# Mutating a minibinder against a Marinilabilia restriction endonuclease

The target is a restriction endonuclease from Marinilabilia, or possibly one domain of it. The site is mostly loops, where lysines surround an exposed tryptophan and several small polar residues.

Target sequence: MTAFNPQEFWQYAYSNFLDNRNRAALGEYIVAKAVGVSRSPESSWESFDILSPEGIKIEAKTAGYIQIWKQKKPSVPSYDIKQKSGWSGETSEYDGIITRQADVYVFCLHHEKDPATCNPLSSDAWSFYVVATNDIDQKLGTQKSVGISTIENILGCRPVSYDELSRKIIEVGSEKIKE

Starting binder, 94 residues: GLSPEEEAIVEEVAREAYEQMEAAGMAGLLSPEEIEALARQALERYADDPLFIERFWDALIDQGLDDEHTQIPTQFLLDMAQEALDRRQALRAQ

Co-folded model of the target and the binder:
């Protein structure tokens, strides 16, 4: 006999999407859904979050203006772009080469600023910046974090909506393939 | 060194951040002294750097204080540092 209800457990454990870890998982899920994969990203030994059906390796990063603690004013969103070692499933060890392994980064911005009325489960609550990893490498080098101002002004990236996200990922990711 | 006015900002911001931490159920993850030391570090080292938040985030990683190594959300510490910077910049604009 099953004593526990999984939906009750999910709501108990993971329903607050202003929590930084839950929101990060939500952002990854949103990107996965946009590109048409139905499962969570691959295991922790992959150096990227999502593999699209077109073969584009995607790293999804999430930030927002509002948090689970009481705030006097909105946060300044920032994203982790730290380089990582590649994982080898064959040897069960990291390869020691520190790079950015994805083809594209998707910076997911939860852009709502009022915690009393926000709905992170609405696609309208999000903006997305899709950036080729090569642009990050060339313009930011080994920098470990990036803010919205740098994404827009140094990387020259304008945000897209959820409805545009899949097409933008293909557009940005396919530039490497044509070479 | 920080000026007496900048030290006052550090002390005030750190006290407020500790109160927020307690109210959010994060009490005891850092001491008031550790929080104050981080706020001081942020201003002393990075207040004039145009990449202030990025530099401070790198420093948190180097000290093992990022949210991969602690239960403290990194954004909480970044918000604290930004508040200290904002008050310092407001002081200098007077």
């Amino acid at each position: 006999m099953t004593a526990f209800n999984p939906q009750e457990f999910w709501q108990y454990a993971y329903s607050n999407f202003l929590d930084n870890r839950n929101r990060a998982a939500l952002g990854e899920y949103i990107v996965a859904k946009a590109v048409g994969v139905s499962r969570s990203p691959e295991s922790s030994w992959e150096s990227f979050d999502i593999l699209s059906p077109e073969g584009i390796k995607i790293e999804a990063k999430t930030a927002g203006y509002i948090q689970i603690w009481k705030q006097k004013k909105p946060s300044v969103p920032s994203y982790d772009i730290k380089q990582k070692s590649g994982w080898s499933g064959e040897t069960s060890e990291y390869d020691g080469i520190i790079t950015r392994q994805a083809d594209v980064y998707v910076f997911c911005l939860h852009h709502e600023k009022d915690p009393a009325t926000c709905n992170p489960l609405s696609s309208d609550a999000w903006s997305f910046y899709v950036v080729a990893t090569n642009d990050i490498d060339q313009k930011l080098g080994t920098q470990k974090s990036v803010g919205i101002s740098t994404i827009e002004n140094i990387l020259g990236c304008r945000p897209v909506s959820y409805d545009e996200l899949s097409r933008k990922i293909i557009e940005v990711g396919s530039e490497k393939i044509k070479e | 060194g920080l000026s007496p006015e900048e030290e006052a900002i550090v002390e005030e911001v750190a006290r407020e951040a500790y109160e927020q931490m307690e109210a959010a159920g994060m009490a005891g993850l850092l001491s008031p002294e550790e929080i104050e030391a981080l706020a001081r570090q942020a201003l002393e080292r990075y207040a004039d750097d145009p990449l202030f938040i990025e530099r401070f985030w790198d420093a948190l990683i180097d000290q093992g204080l990022d949210d991969e190594h602690t239960q403290i959300p990194t954004q909480f510490l970044l918000d604290m540092a930004q508040e200290a910077l904002d008050r310092r910049q407001a002081l200098r604009a007077q």

Every structure and binding outcome here comes from computation, not measurement.

Initially, the binder's fourth helix lies against target Trp69 and Lys73 to Val76, while its third helix meets target Ser78 to Asp80 and Lys144 to Val146. Each mutant is made from the best design so far and compared with it. Mutations always refer to the binder.

## 1. Phe76→Val + Gln82→Met + Glu83→Lys

This fourth-helix mutant probably impairs binding severely, and no reliable complex is predicted. Beforehand, Phe76 rests on target Trp69, Gln82 on target Val76, and Glu83 forms a salt bridge with target Lys73. A smaller side chain at the tryptophan and a positive charge near the lysine could both hurt, but their effects cannot be separated.

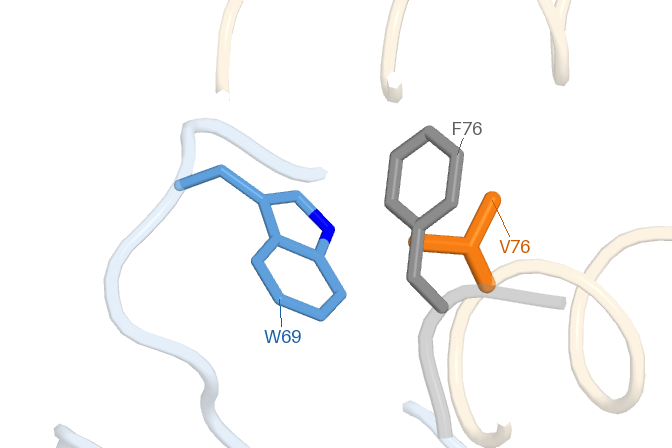
Phe76→Val beside target Trp69, with the old side chain gray, the new one orange and target residues blue. Dashes in these pictures mark polar contacts in a single prediction; the discussion ignores those that don't recur across predictions.

## 2. Gln75→Asp + Gln82→Glu + Glu83→Arg

Introduced into the binder, these mutations compromise predicted affinity. Asp75 gains a salt bridge to target Arg23 and a hydrogen bond to Gln67, but loses glutamine's hydrogen bond to the target's Val76 backbone. Glu82 leaves Val76 to pair with target Lys73, while Arg83 gives up that lysine and lies against Lys72. The new charge pairs apparently fail to repay what is lost.

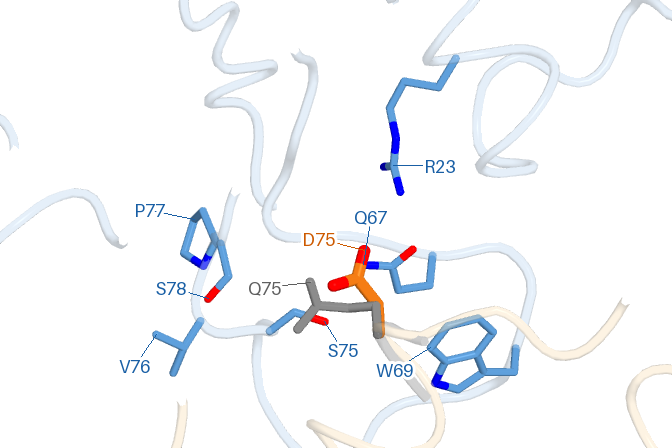
Gln75→Asp among target Arg23, Gln67, Trp69 and Ser75 to Ser78.

## 3. Pro73→Tyr

With Pro73→Tyr, the modelled association seems to deteriorate. Proline, in the loop before the fourth helix, sits against target Trp69, whereas tyrosine finds no lasting contact. The larger ring may not fit there.

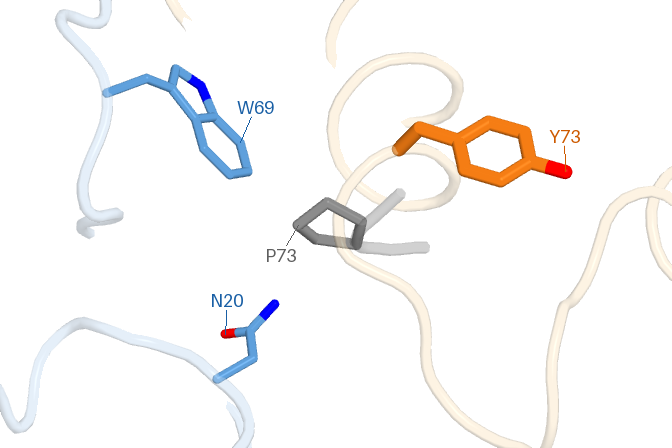
Pro73→Tyr near target Asn20 and Trp69.

## 4. Pro73→Asn

Pro73→Asn is probably a wash for predicted binding. Asparagine keeps the contact with target Trp69 and also reaches Asn20. Taken with the tyrosine result, this suggests that compact size matters more here than proline's rigidity.

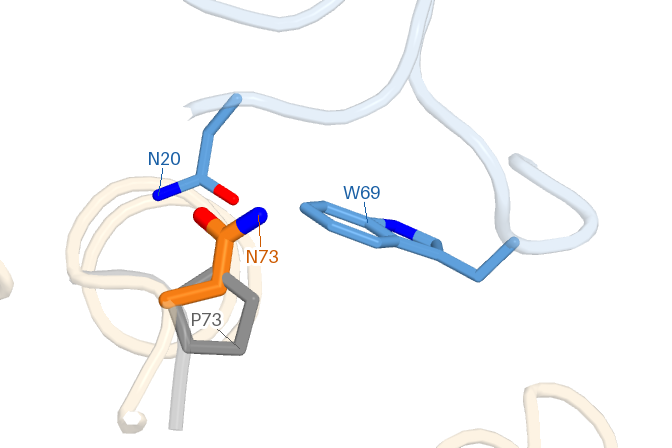
Pro73→Asn near target Asn20 and Trp69.

## 5. Glu16→Tyr

Placed in the first helix, Glu16→Tyr conserves predicted affinity. A salt bridge to target Lys72 gives way to packing against the same residue. An aromatic ring can lie along lysine's hydrocarbon stem, which may offset the lost charge pair. The design keeps Glu16.

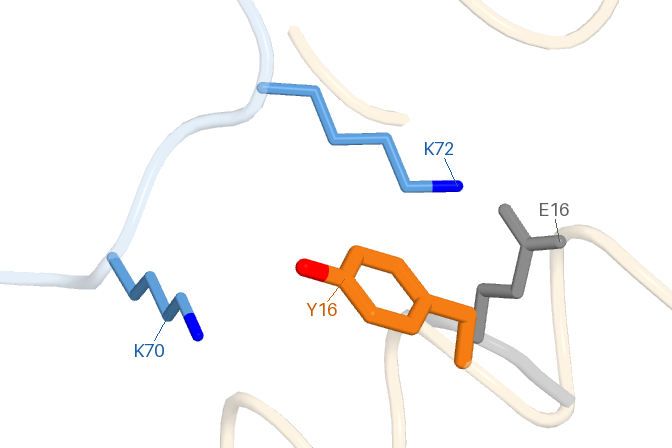
Glu16→Tyr near target Lys70 and Lys72.

## 6. Asp79→Asn + Glu83→Arg

With this pair, the modelled association seems to deteriorate sharply, leaving no trustworthy pose. Asp79 originally hydrogen-bonds to target Ser75, and Glu83 pairs with Lys73. The mutant removes negative charge and adds positive charge opposite a lysine-rich loop, a plausible cause, though neither mutation is tested alone.

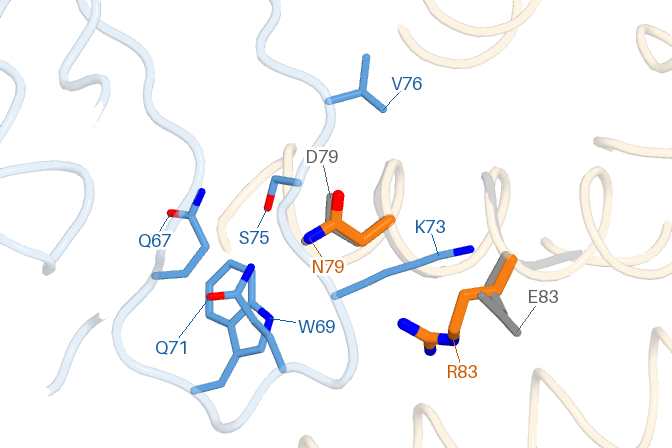
Asp79→Asn + Glu83→Arg, laid onto the earlier design's pose, near target Trp69, Lys73 and Ser75.

## 7. Ala59→Leu

Ala59→Leu probably improves predicted binding. Neither side chain at this third-helix position touches the target consistently, so contacts do not explain the gain. Leucine might steady the binder's own fold. This becomes the best design so far.

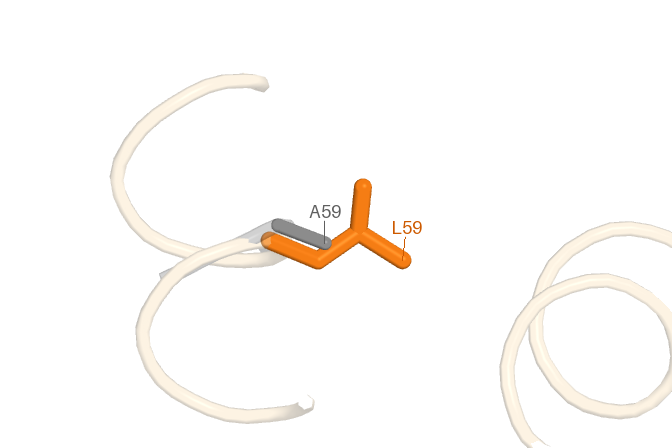
Ala59→Leu, with no target residue close enough to draw.

## 8. Ile72→Val + Glu83→Asp

These mutations leave predicted affinity about the same. Loop position 72 has no persistent target contact either way. Asp83 preserves the salt bridge to target Lys73 and adds one to Lys72, suggesting that either acid can serve. Neither mutation is kept.

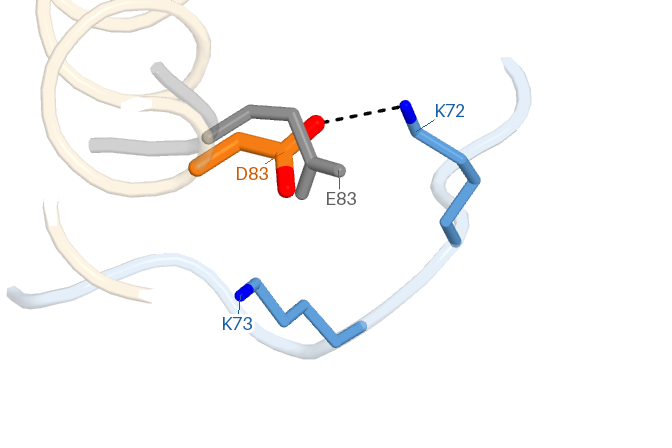
Glu83→Asp near target Lys72 and Lys73.

## 9. Asp86→Thr

With Asp86→Thr, the modelled association seems to weaken. Aspartate, late in the fourth helix, forms a salt bridge with target Lys73, which neutral threonine only grazes. Binder Pro73 also loses touch with target Asn20, but the missing charge pair is the simplest explanation.

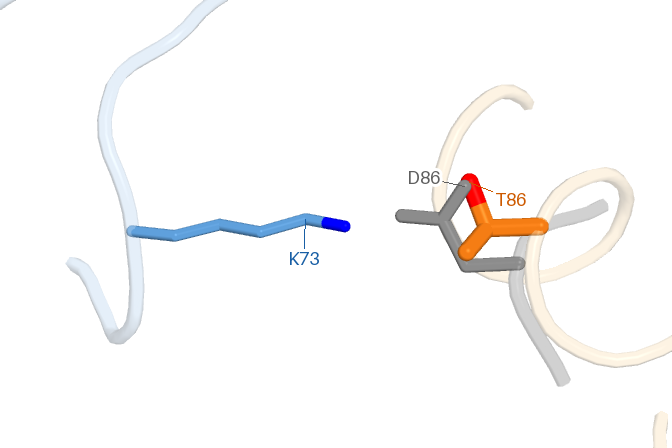
Asp86→Thr beside target Lys73.

## 10. Asp58→Trp + Thr70→Gln + Asp79→Ile

This mutant probably impairs binding greatly, and no dependable complex is predicted. Beforehand, Asp58 brushes target Lys144, the Thr70 backbone hydrogen-bonds to target Arg21, and Asp79 bonds to target Ser75. Isoleucine's side chain cannot make that last bond, and tryptophan adds much bulk, but no single mutation can be blamed.

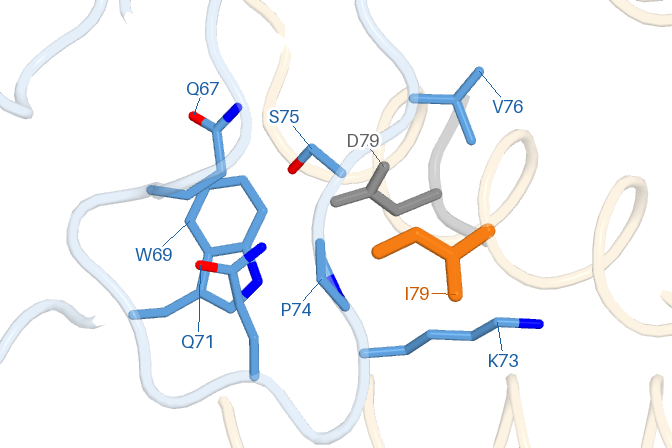
Asp79→Ile near target Trp69, Lys73, Ser75 and Val76.

## 11. Glu54→Asp + Leu78→Ala + Asp86→Glu

Introduced together, these mutations improve predicted affinity. Asp54, in the third helix, only skims the target around Ser145, as Glu54 did. Ala78 drops a faint contact with target Ser78, and Glu86 maintains the salt bridge to Lys73.

Elsewhere, binder Asp58 gains hydrogen bonds to target Ser145 and binder Ala24 meets target Trp69, while binder Trp57 leaves target Tyr79 and Asp80. The benefit may come from this resettling, with no one mutation clearly responsible. All three are carried forward.

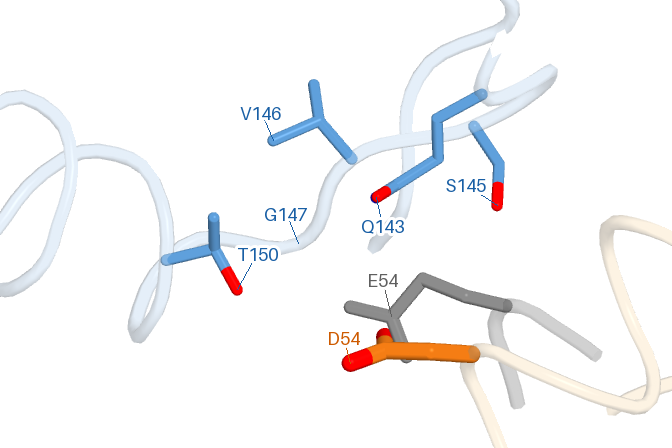
Glu54→Asp near target Gln143, Ser145 to Gly147 and Thr150.

## 12. Gln71→Gly

With Gln71→Gly, the modelled association seems to deteriorate markedly. The loop glutamine only lightly touches target Arg21, too little for its loss to explain the result. Binder Glu68 also loses a salt bridge to target Lys84, and binder Ala24 leaves Trp69. Glycine's flexibility may unsettle the loop and its surroundings.

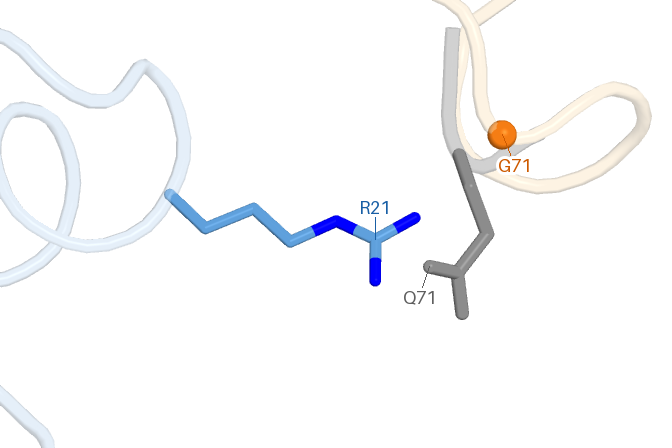
Gln71→Gly near target Arg21.

## 13. Asp54→Glu + Trp57→His

This third-helix pair is a probable improvement in predicted binding. Where aspartate made only glancing contact, the restored Glu54 hydrogen-bonds to target Gln143, Thr150 and the Gly147 backbone. It also lies against Val146 and bonds to Ser145 through its own backbone. His57 keeps tryptophan's packing on target Ser78 and Ser145, regains Tyr79 and Asp80, and adds a hydrogen bond to Ser78.

Glu54 lacked this network just before mutant 11, so the smaller, more polar histidine may help it settle, although the two are not separated here. This becomes the best design so far.

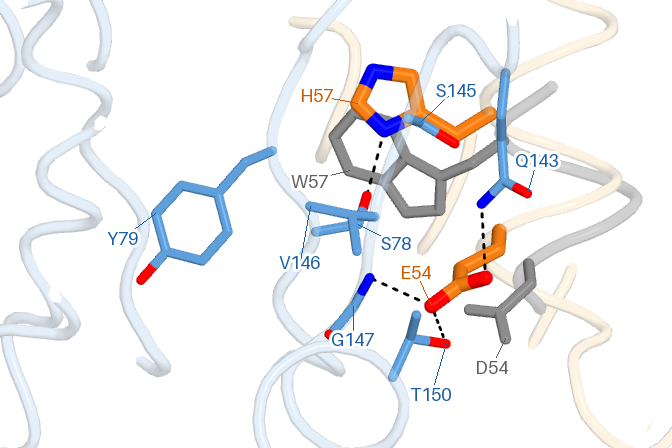
Asp54→Glu + Trp57→His among target Ser78, Tyr79, Gln143, Ser145 to Gly147 and Thr150.

## 14. Arg87→Glu

Placed in the fourth helix, Arg87→Glu compromises predicted affinity. Arginine sits near the like-charged target Lys72, yet glutamate forms no stable contact in its place. Binder Glu83 switches from target Lys73 to Lys72, binder Glu68 loses target Lys82, and binder Asp67 loses target Asn20. Removing an apparent repulsion may disturb useful pairings elsewhere.

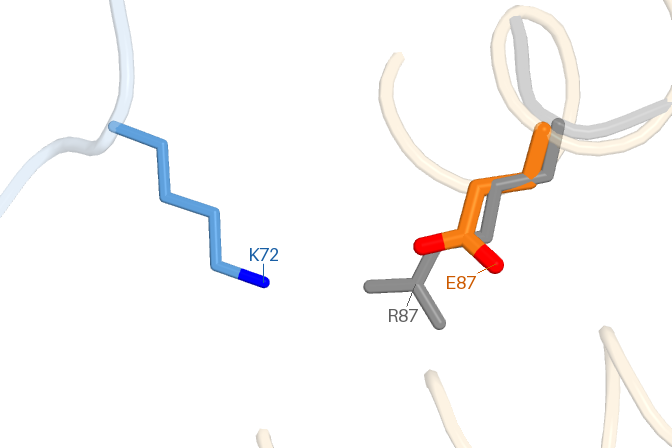
Arg87→Glu near target Lys72.

## 15. Ile61→Trp

With Ile61→Trp, the modelled association seems to deteriorate greatly. Isoleucine, in the third helix, fits against target Asp80 and Lys144. Tryptophan keeps Lys144 but trades Asp80 for Lys82. Binder His57 loses its hydrogen bond to target Ser78 and its packing on Tyr79, and binder Glu54 loses its bond to Gln143. The bulky ring probably nudges the helix out of place.

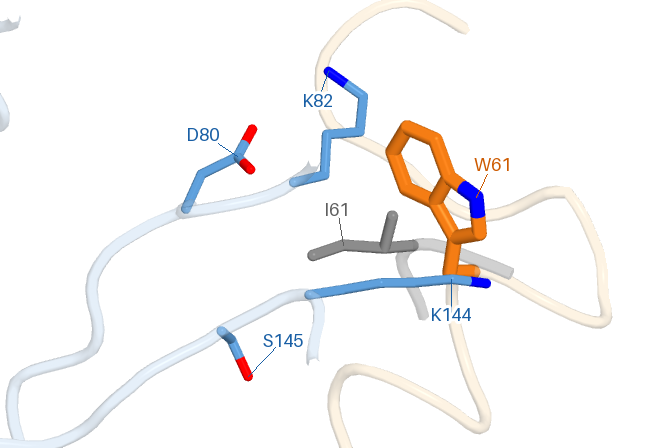
Ile61→Trp among target Asp80, Lys82, Lys144 and Ser145.

## 16. Gln71→Gly

On this newer background, Gln71→Gly probably impairs predicted binding again, though less severely. The light touch on target Arg21 disappears, along with the same Glu54 and His57 contacts lost in mutant 15. These distant losses again suggest that the loop helps position the binder.

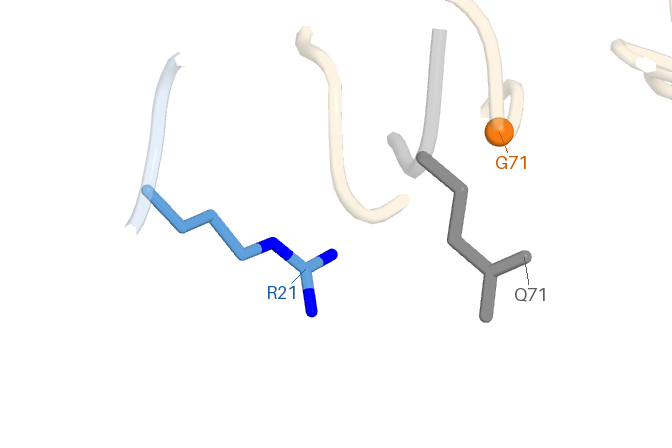
Gln71→Gly near target Arg21.

## The final design

Mutant 13 is the best overall, with a confidently modelled interface and predicted binding far better than the start. It carries Trp57→His + Ala59→Leu + Leu78→Ala + Asp86→Glu, with position 54 back at glutamate.

Final sequence: GLSPEEEAIVEEVAREAYEQMEAAGMAGLLSPEEIEALARQALERYADDPLFIERFHDLLIDQGLDDEHTQIPTQFLADMAQEALERRQALRAQ

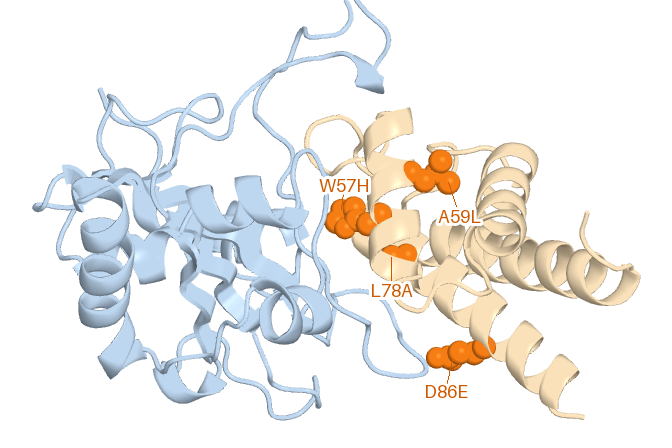
The final complex, with the target pale blue, the binder pale orange and side chains that differ from the start as orange spheres.

## What this target wants from a binder

The predictions favor acids facing the target's lysines: binder positions 83 and 86 at Lys73, Asp62 at Lys144 and Glu68 at Lys82. Either acid appears workable at 83 and 86, and the contact with target Lys72 tolerates tyrosine at binder position 16.

On the third helix, they favor Glu54 with His57 for hydrogen bonding to target Ser78 and the Gln143 to Thr150 stretch, supported by Asp58, a moderately sized Ile61 and, away from the interface, Leu59. Around target Trp69 to Val76, the best model uses a compact residue at binder position 73, aromatic Phe76, and hydrogen bonds from Gln75 and Asp79, though the last three are changed only in combinations.

The predictions disfavor large rings at binder positions 61 and 73, glycine at 71, threonine at 86 and glutamate at 87. Every mutant with a positive residue at 83 also fares worse, though each carries other mutations.